Designing a minibinder against a bacterial superoxide dismutase family protein

How does a helical protein grip a surface made largely of strands? This site, on a superoxide dismutase family protein from Sphingomonadaceae, mixes small alanines and glycines with a few larger hydrophobic residues, exposed backbone and scattered charges. A binder must cover the nonpolar patches while satisfying the polar groups it takes away from water.

The target sequence is: MKQSTAALATLALCGCATLGDIPIERIARVELWQANGTPAGTAMLTAAGDKVTISIAAIGLAEGLHGLHLHMVGTCEGPAFTSAGPHLNPASHQHGTLNPAGSHLGDLPNLTVGKQEAGALSAQIVGTRAAIEASIFDADGTALVIHASADDYVTDPSGNSGTRIACGIFKRS

The starting binder, 79 residues long, is: QREREFDEDRRELAREFLRLLREDYEDDEQFAQFVRQFEQAMLRIDFEEFLRRYRGIKTEKQFYARIFIFMFELMFEQQ

All structures and binding effects here are computed estimates, untested by experiment. Each step mutates the binder and is compared with the best design so far, initially the starting one.

Problem 1. How do L21F, Y25W, F34L and A65N affect binding?

Solution. Predicted binding suffers, and they are discarded. The binder docks differently: its loop residue Y25 hydrogen-bonded to the backbone of target T112, G114 and A118, whereas W25 lies against target C16. F21 moves from target Q116 to A120, L34 loses its hold, and N65 stays beside target I59. The bulkier rings may not fit the original arrangement.

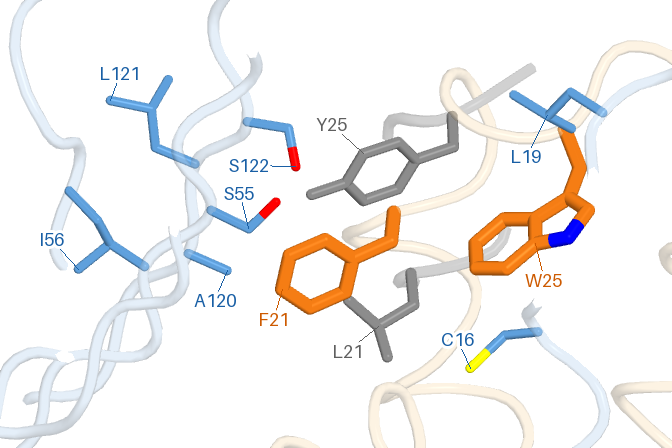
Y25W and L21F near target C16 and A120, with old side chains gray, new ones orange and target residues blue. These views use one predicted model apiece and draw its polar contacts as dashes; the text counts only contacts that most of the models share.

Problem 2. Is the variant with E29L and F76E a better or worse candidate to order?

Solution. Worse; modelled binding drops, so it is set aside. Binder position 29 makes no lasting contact either way. F76, in helix 4, covers target M44, T46 and S55, while E76 keeps only M44. New backbone hydrogen bonds from binder E76 and E77 to target R26 apparently cannot make up for replacing a nonpolar ring with a charge.

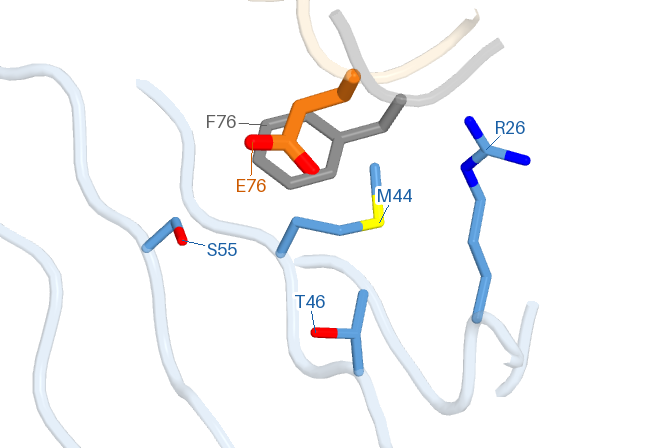
F76E beside target R26, M44, T46 and S55.

Problem 3. Do E26A, D28N, F72V and F76L improve the fit?

Solution. No, predicted binding is far worse, with no reliable docking, and they are rejected. The two loop positions had no stable contacts, but binder F72 spanned target T42 to M44 and S55 to A57. Shrinking it and F76 together probably leaves those strands poorly covered.

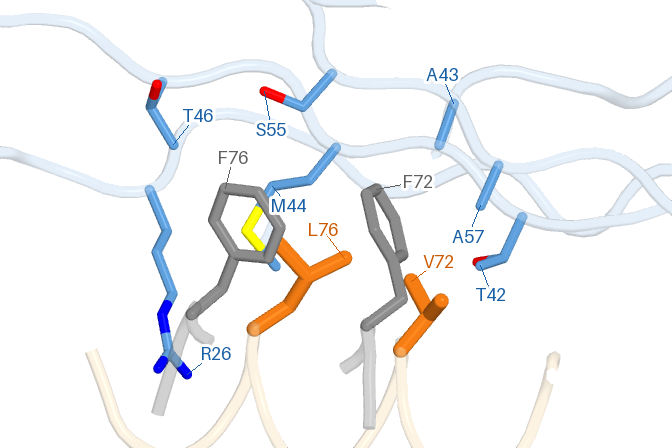
F72V and F76L by target T42, M44, S55 and A57.

Problem 4. Does the variant with Y25F and F76I hold on more tightly?

Solution. Seemingly not; its modelled grip is similar, and it is not adopted. Without the hydroxyl, F25 loses the backbone hydrogen bonds but rests along target T112, V113 and G114. I76 touches only target M44. Both remain hydrophobic, which may explain the tolerance.

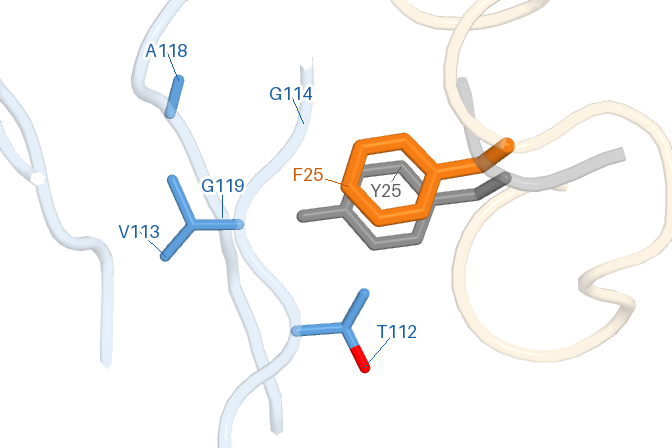
Y25F along target T112, V113 and G114.

Problem 5. Do D24E, D28R, K61L and F76H impair binding?

Solution. Yes, severely in the prediction, which finds no convincing complex; none is kept. Binder D24, in helix 1, hydrogen-bonded to the backbone of target K115 and Q116, and a longer glutamate may overshoot. K61L also removes the charge that paired with target E117. The cause cannot be isolated.

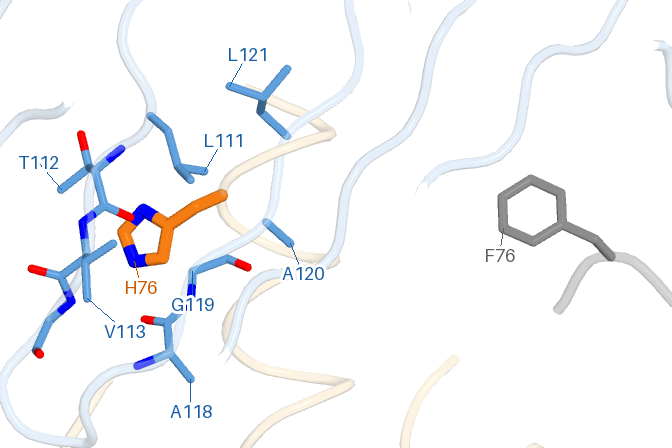
F76H with target residues L111 to G114 and A118 to L121.

Problem 6. What do E26H and F72L do to binding?

Solution. Predicted binding falls sharply, the placement becomes uncertain, and both are dropped. Binder E26 had no regular partner, so suspicion falls on F72L. Leucine is hydrophobic too, but probably lacks the broad face needed to cover two target strands.

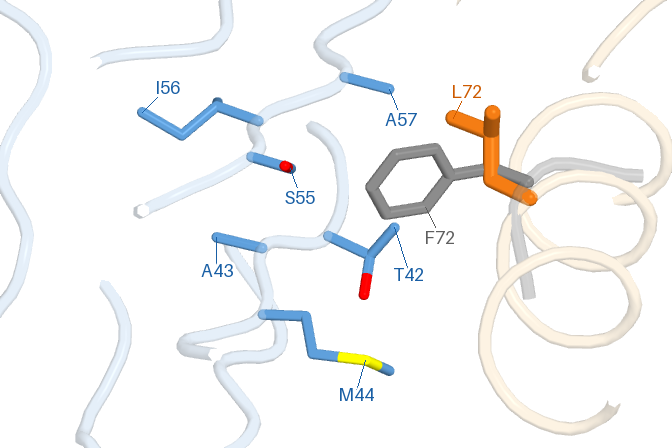
F72L over target T42 to M44 and S55 to A57.

Problem 7. Would F34Y with E73D bind better or worse?

Solution. Worse, by prediction, so neither stays. Y34, in helix 2, retains contact with target A120 and L121 and adds hydrogen bonds to L121's backbone and to S122. The shorter D73 keeps the salt bridge to target R29 but leaves T42 and M44, while binder I69 loses target A57. Lost packing may outweigh the new bonds, which must compete with water.

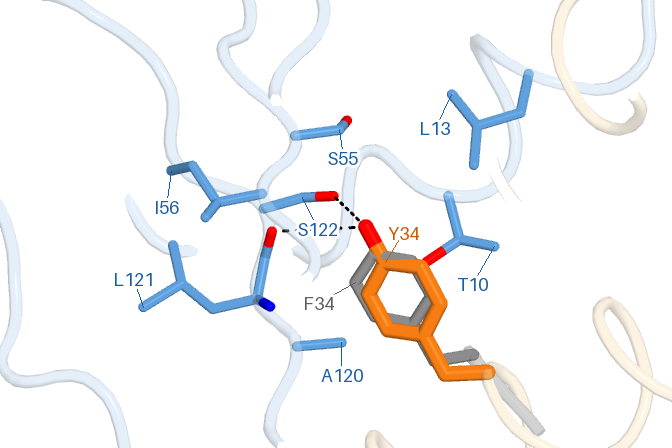
F34Y near target A120, L121 and S122.

Problem 8. Do L20Q, D28L, F34S and F76L make the surfaces more complementary?

Solution. No; computed binding worsens greatly, with no dependable arrangement, and they are abandoned. Binder L20 lay against target Q116, F34 against A120 to S122, and F76 against M44, T46 and S55. Reducing nonpolar surface at three places plausibly removes too much support.

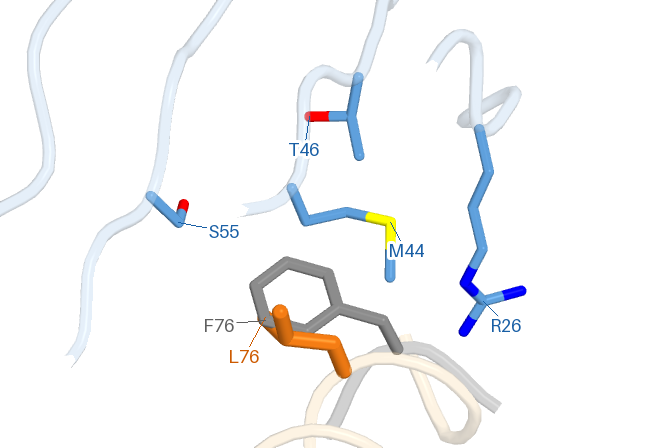
F76L beside target M44, T46 and S55.

Problem 9. Do F31M and I69L tighten the grip?

Solution. Seemingly yes: predicted binding improves, making this the best design so far. M31, in helix 2, still meets target A120, and L69, in helix 4, still meets target G41, A57 and I59. The contacts do not explain the gain, though differently shaped hydrophobic side chains may settle more comfortably here.

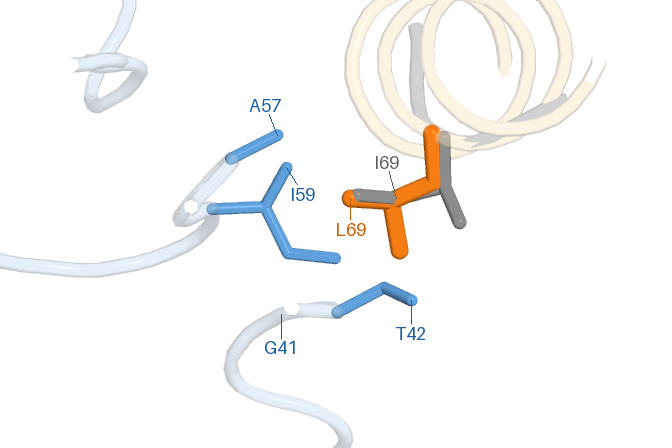
I69L against target G41, A57 and I59.

Problem 10. Do L21Q, D24E, Y25R and F72Q weaken binding?

Solution. Yes, predicted binding is badly impaired, with no trustworthy docking, and they go no further. Binder positions 21, 24 and 25 held the target stretch from T112 to A118, while F72 covered the strands around target M44 and A57. Polar replacements probably disturb both regions.

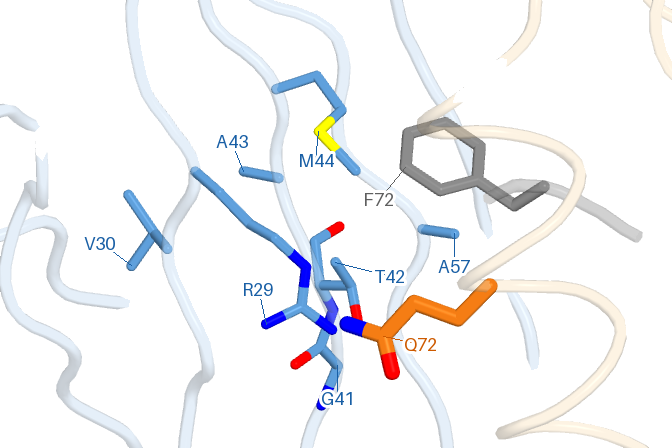
F72Q near target T42, A43, M44 and A57.

Problem 11. What is the effect of L20R with L21V?

Solution. Modelled binding improves, and both are carried forward. Both helix 1 leucines touched target Q116. R20 keeps that contact and adds a hydrogen bond, as suits an amide partner, while V21 touches target Q116 and A118. Either mutation could be responsible.

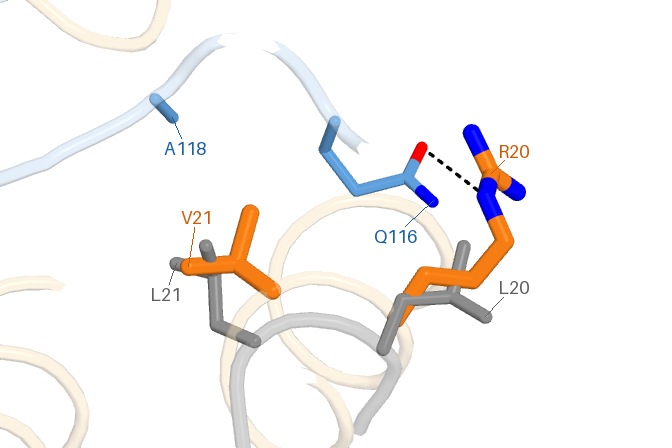
L20R and L21V beside target Q116 and A118.

Problem 12. Is a variant carrying D24G and F68L worth ordering?

Solution. No; it is predicted to bind far worse, without a credible placement, and is discarded. Glycine removes the binder carboxylate that suited the backbone of target K115 and Q116. Leucine offers less surface than binder F68 laid across target A57, I59 and A118. Both losses could matter.

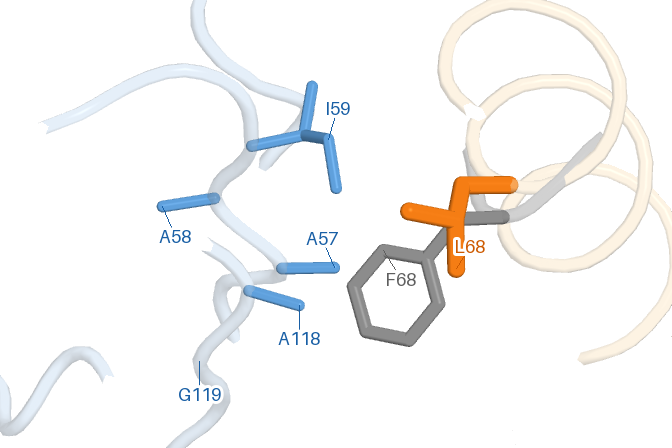
F68L among target A57, I59, A118 and G119.

Problem 13. Do Y25F, Y64E, A65G and R66Y improve complementarity?

Solution. Yes, computed binding improves, and all four join the best design so far. In helix 4, Y66 reaches target I59 as well as P39, which R66 already touched. G65 only grazes I59, and position 64 remains without a partner. F25 again trades hydrogen bonds for contact with target V113. The Y66 ring on a hydrophobic patch is a plausible, unproven source of the gain.

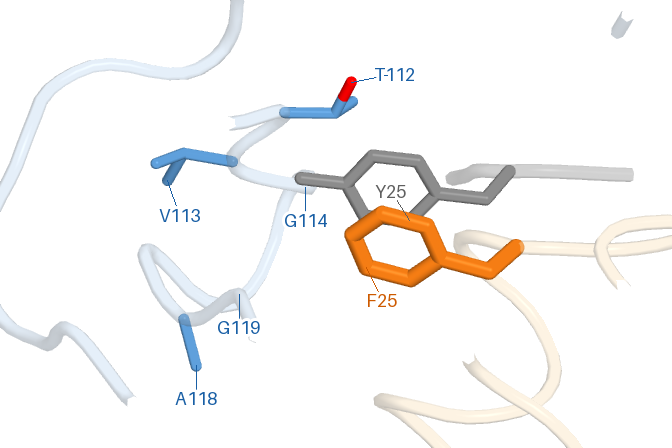
Y25F beside target T112, V113 and G114.

Problem 14. Does adding R20G, V21L, V35L and F76Q give a firmer hold?

Solution. Seemingly not; the predicted grip loosens, and they are rejected. G20 forfeits the hydrogen bond to target Q116, L21 still touches it, and position 35 stays out of contact. Q76 gives up target T46 and S55, and binder K61 loses its salt bridge. These losses probably add up.

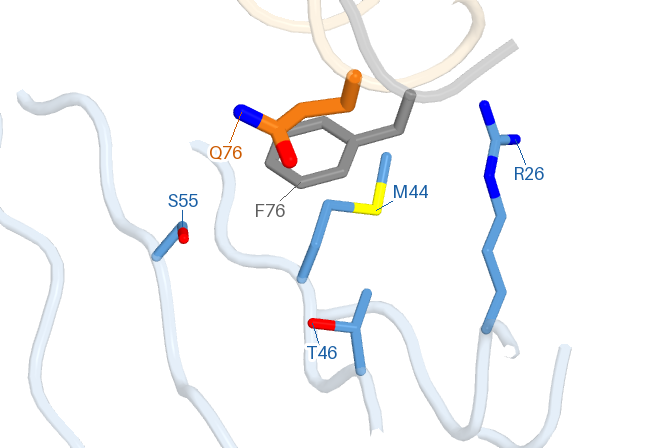
F76Q near target R26, M44, T46 and S55.

Problem 15. Do Q33N and F76M harm binding?

Solution. No, modelled binding is about the same, and the best design so far stands. Binder Q33 merely brushed target T10, a contact N33 lacks. M76 keeps target M44 and S55, though it loses T46 and the backbone bond to R26. Methionine seems to supply enough nonpolar cover.

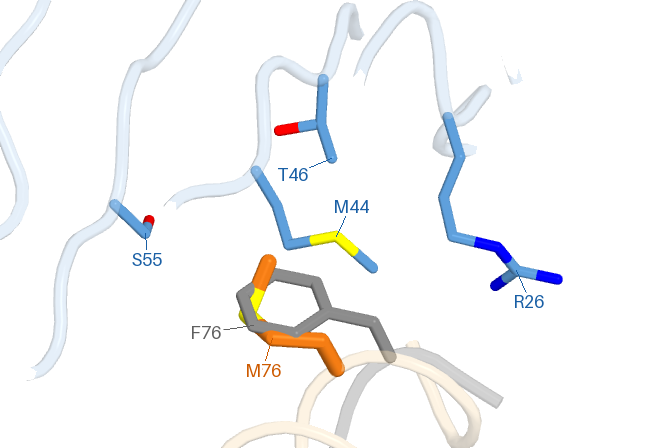
F76M against target M44 and S55.

Problem 16. How does binding respond to R20F, F72L, E73S and F76Y?

Solution. It suffers greatly in the prediction, with no well-defined complex, so none is retained. The binder gives up the side chains that hydrogen-bonded to target Q116 and formed a salt bridge with target R29. F72L also recurs from step 6, again suggesting that the strands need that ring.

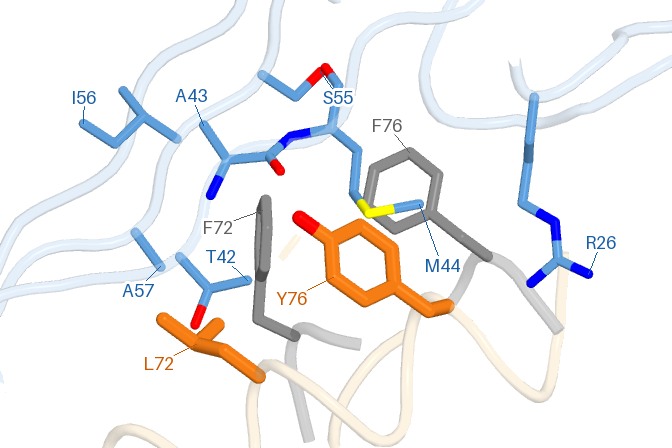
F72L and F76Y by target T42, M44, S55 and A57.

Problem 17. Do F17I and M31T make a better or worse candidate?

Solution. Far worse, by prediction, and both are dropped. The binder shifts: I17 lacks F17's contact with target Q116, and T31 leaves target G119 and A120 to skim T10. Binder R20, V21 and D24 lose contacts too. The shorter, branched side chains may fail to brace helices 1 and 2.

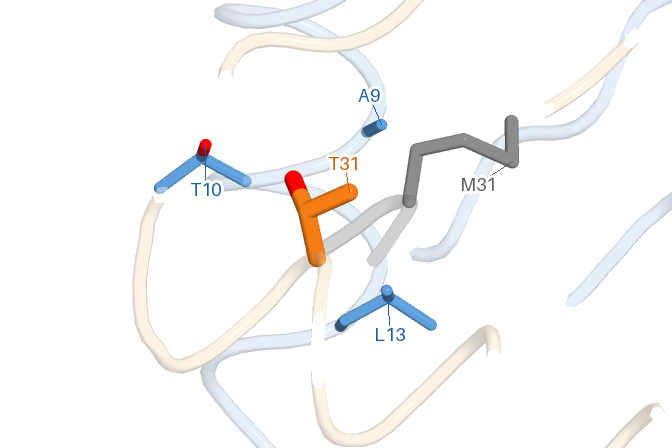
M31T near target A9, T10 and L13.

Problem 18. Do R20Y, R53E, G65Y and E73D improve the interface?

Solution. No, predicted binding is essentially unchanged, and they are not adopted. Y65 touches target I59 and G60 and hydrogen-bonds to E117, while R53E removes a positive charge near target R29. However, Y20 lacks the hydrogen bond to target Q116, D73 leaves target T42, and binder K61 loses its salt bridge. Gains and losses may cancel.

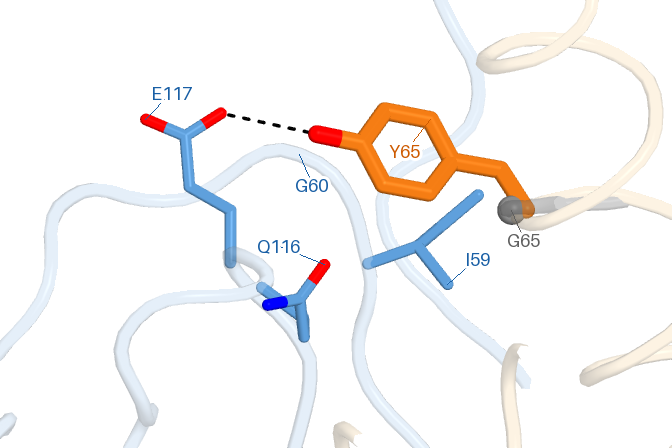
G65Y beside target I59, G60 and E117.

The best design overall comes from step 13 and is predicted to bind far better than the start. It carries L20R, L21V, Y25F, F31M, Y64E, A65G, R66Y and I69L.

Its sequence is: QREREFDEDRRELAREFLRRVREDFEDDEQMAQFVRQFEQAMLRIDFEEFLRRYRGIKTEKQFEGYIFLFMFELMFEQQ

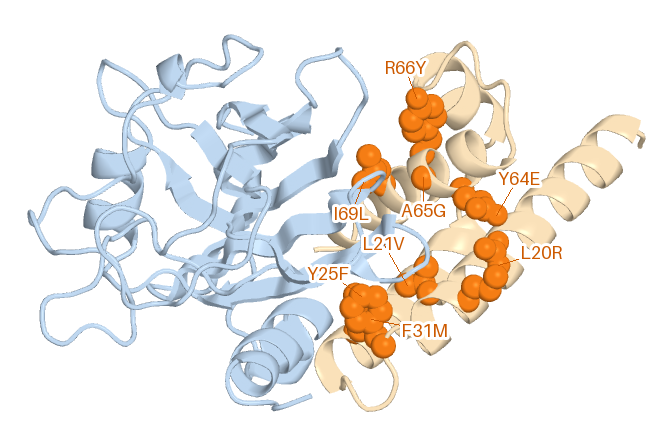
The final complex, with the target pale blue, the binder pale orange and side chains that differ from the start as orange spheres.

What does this target want? The predictions favor hydrophobic cover from helix 4: F72 over the target strands bearing M44 and A57, with F68, L69 and Y66 around target I59. Binder position 76 appears to accept phenylalanine, isoleucine or methionine. In helix 2, M31 and F34 cover target A120. At the target's T112 to Q116 stretch, the favored binder residues are F17, V21, phenylalanine or tyrosine at 25, and the hydrogen-bonding R20 and D24. Binder K61 and E73 complement target E117 and R29.

The predictions argue against shrinking F17, F34, F68 or F72, replacing D24, or putting polar residues at 31 or 76, although each such mutation came with others. Extra hydrogen bonds seem a poor exchange for lost packing.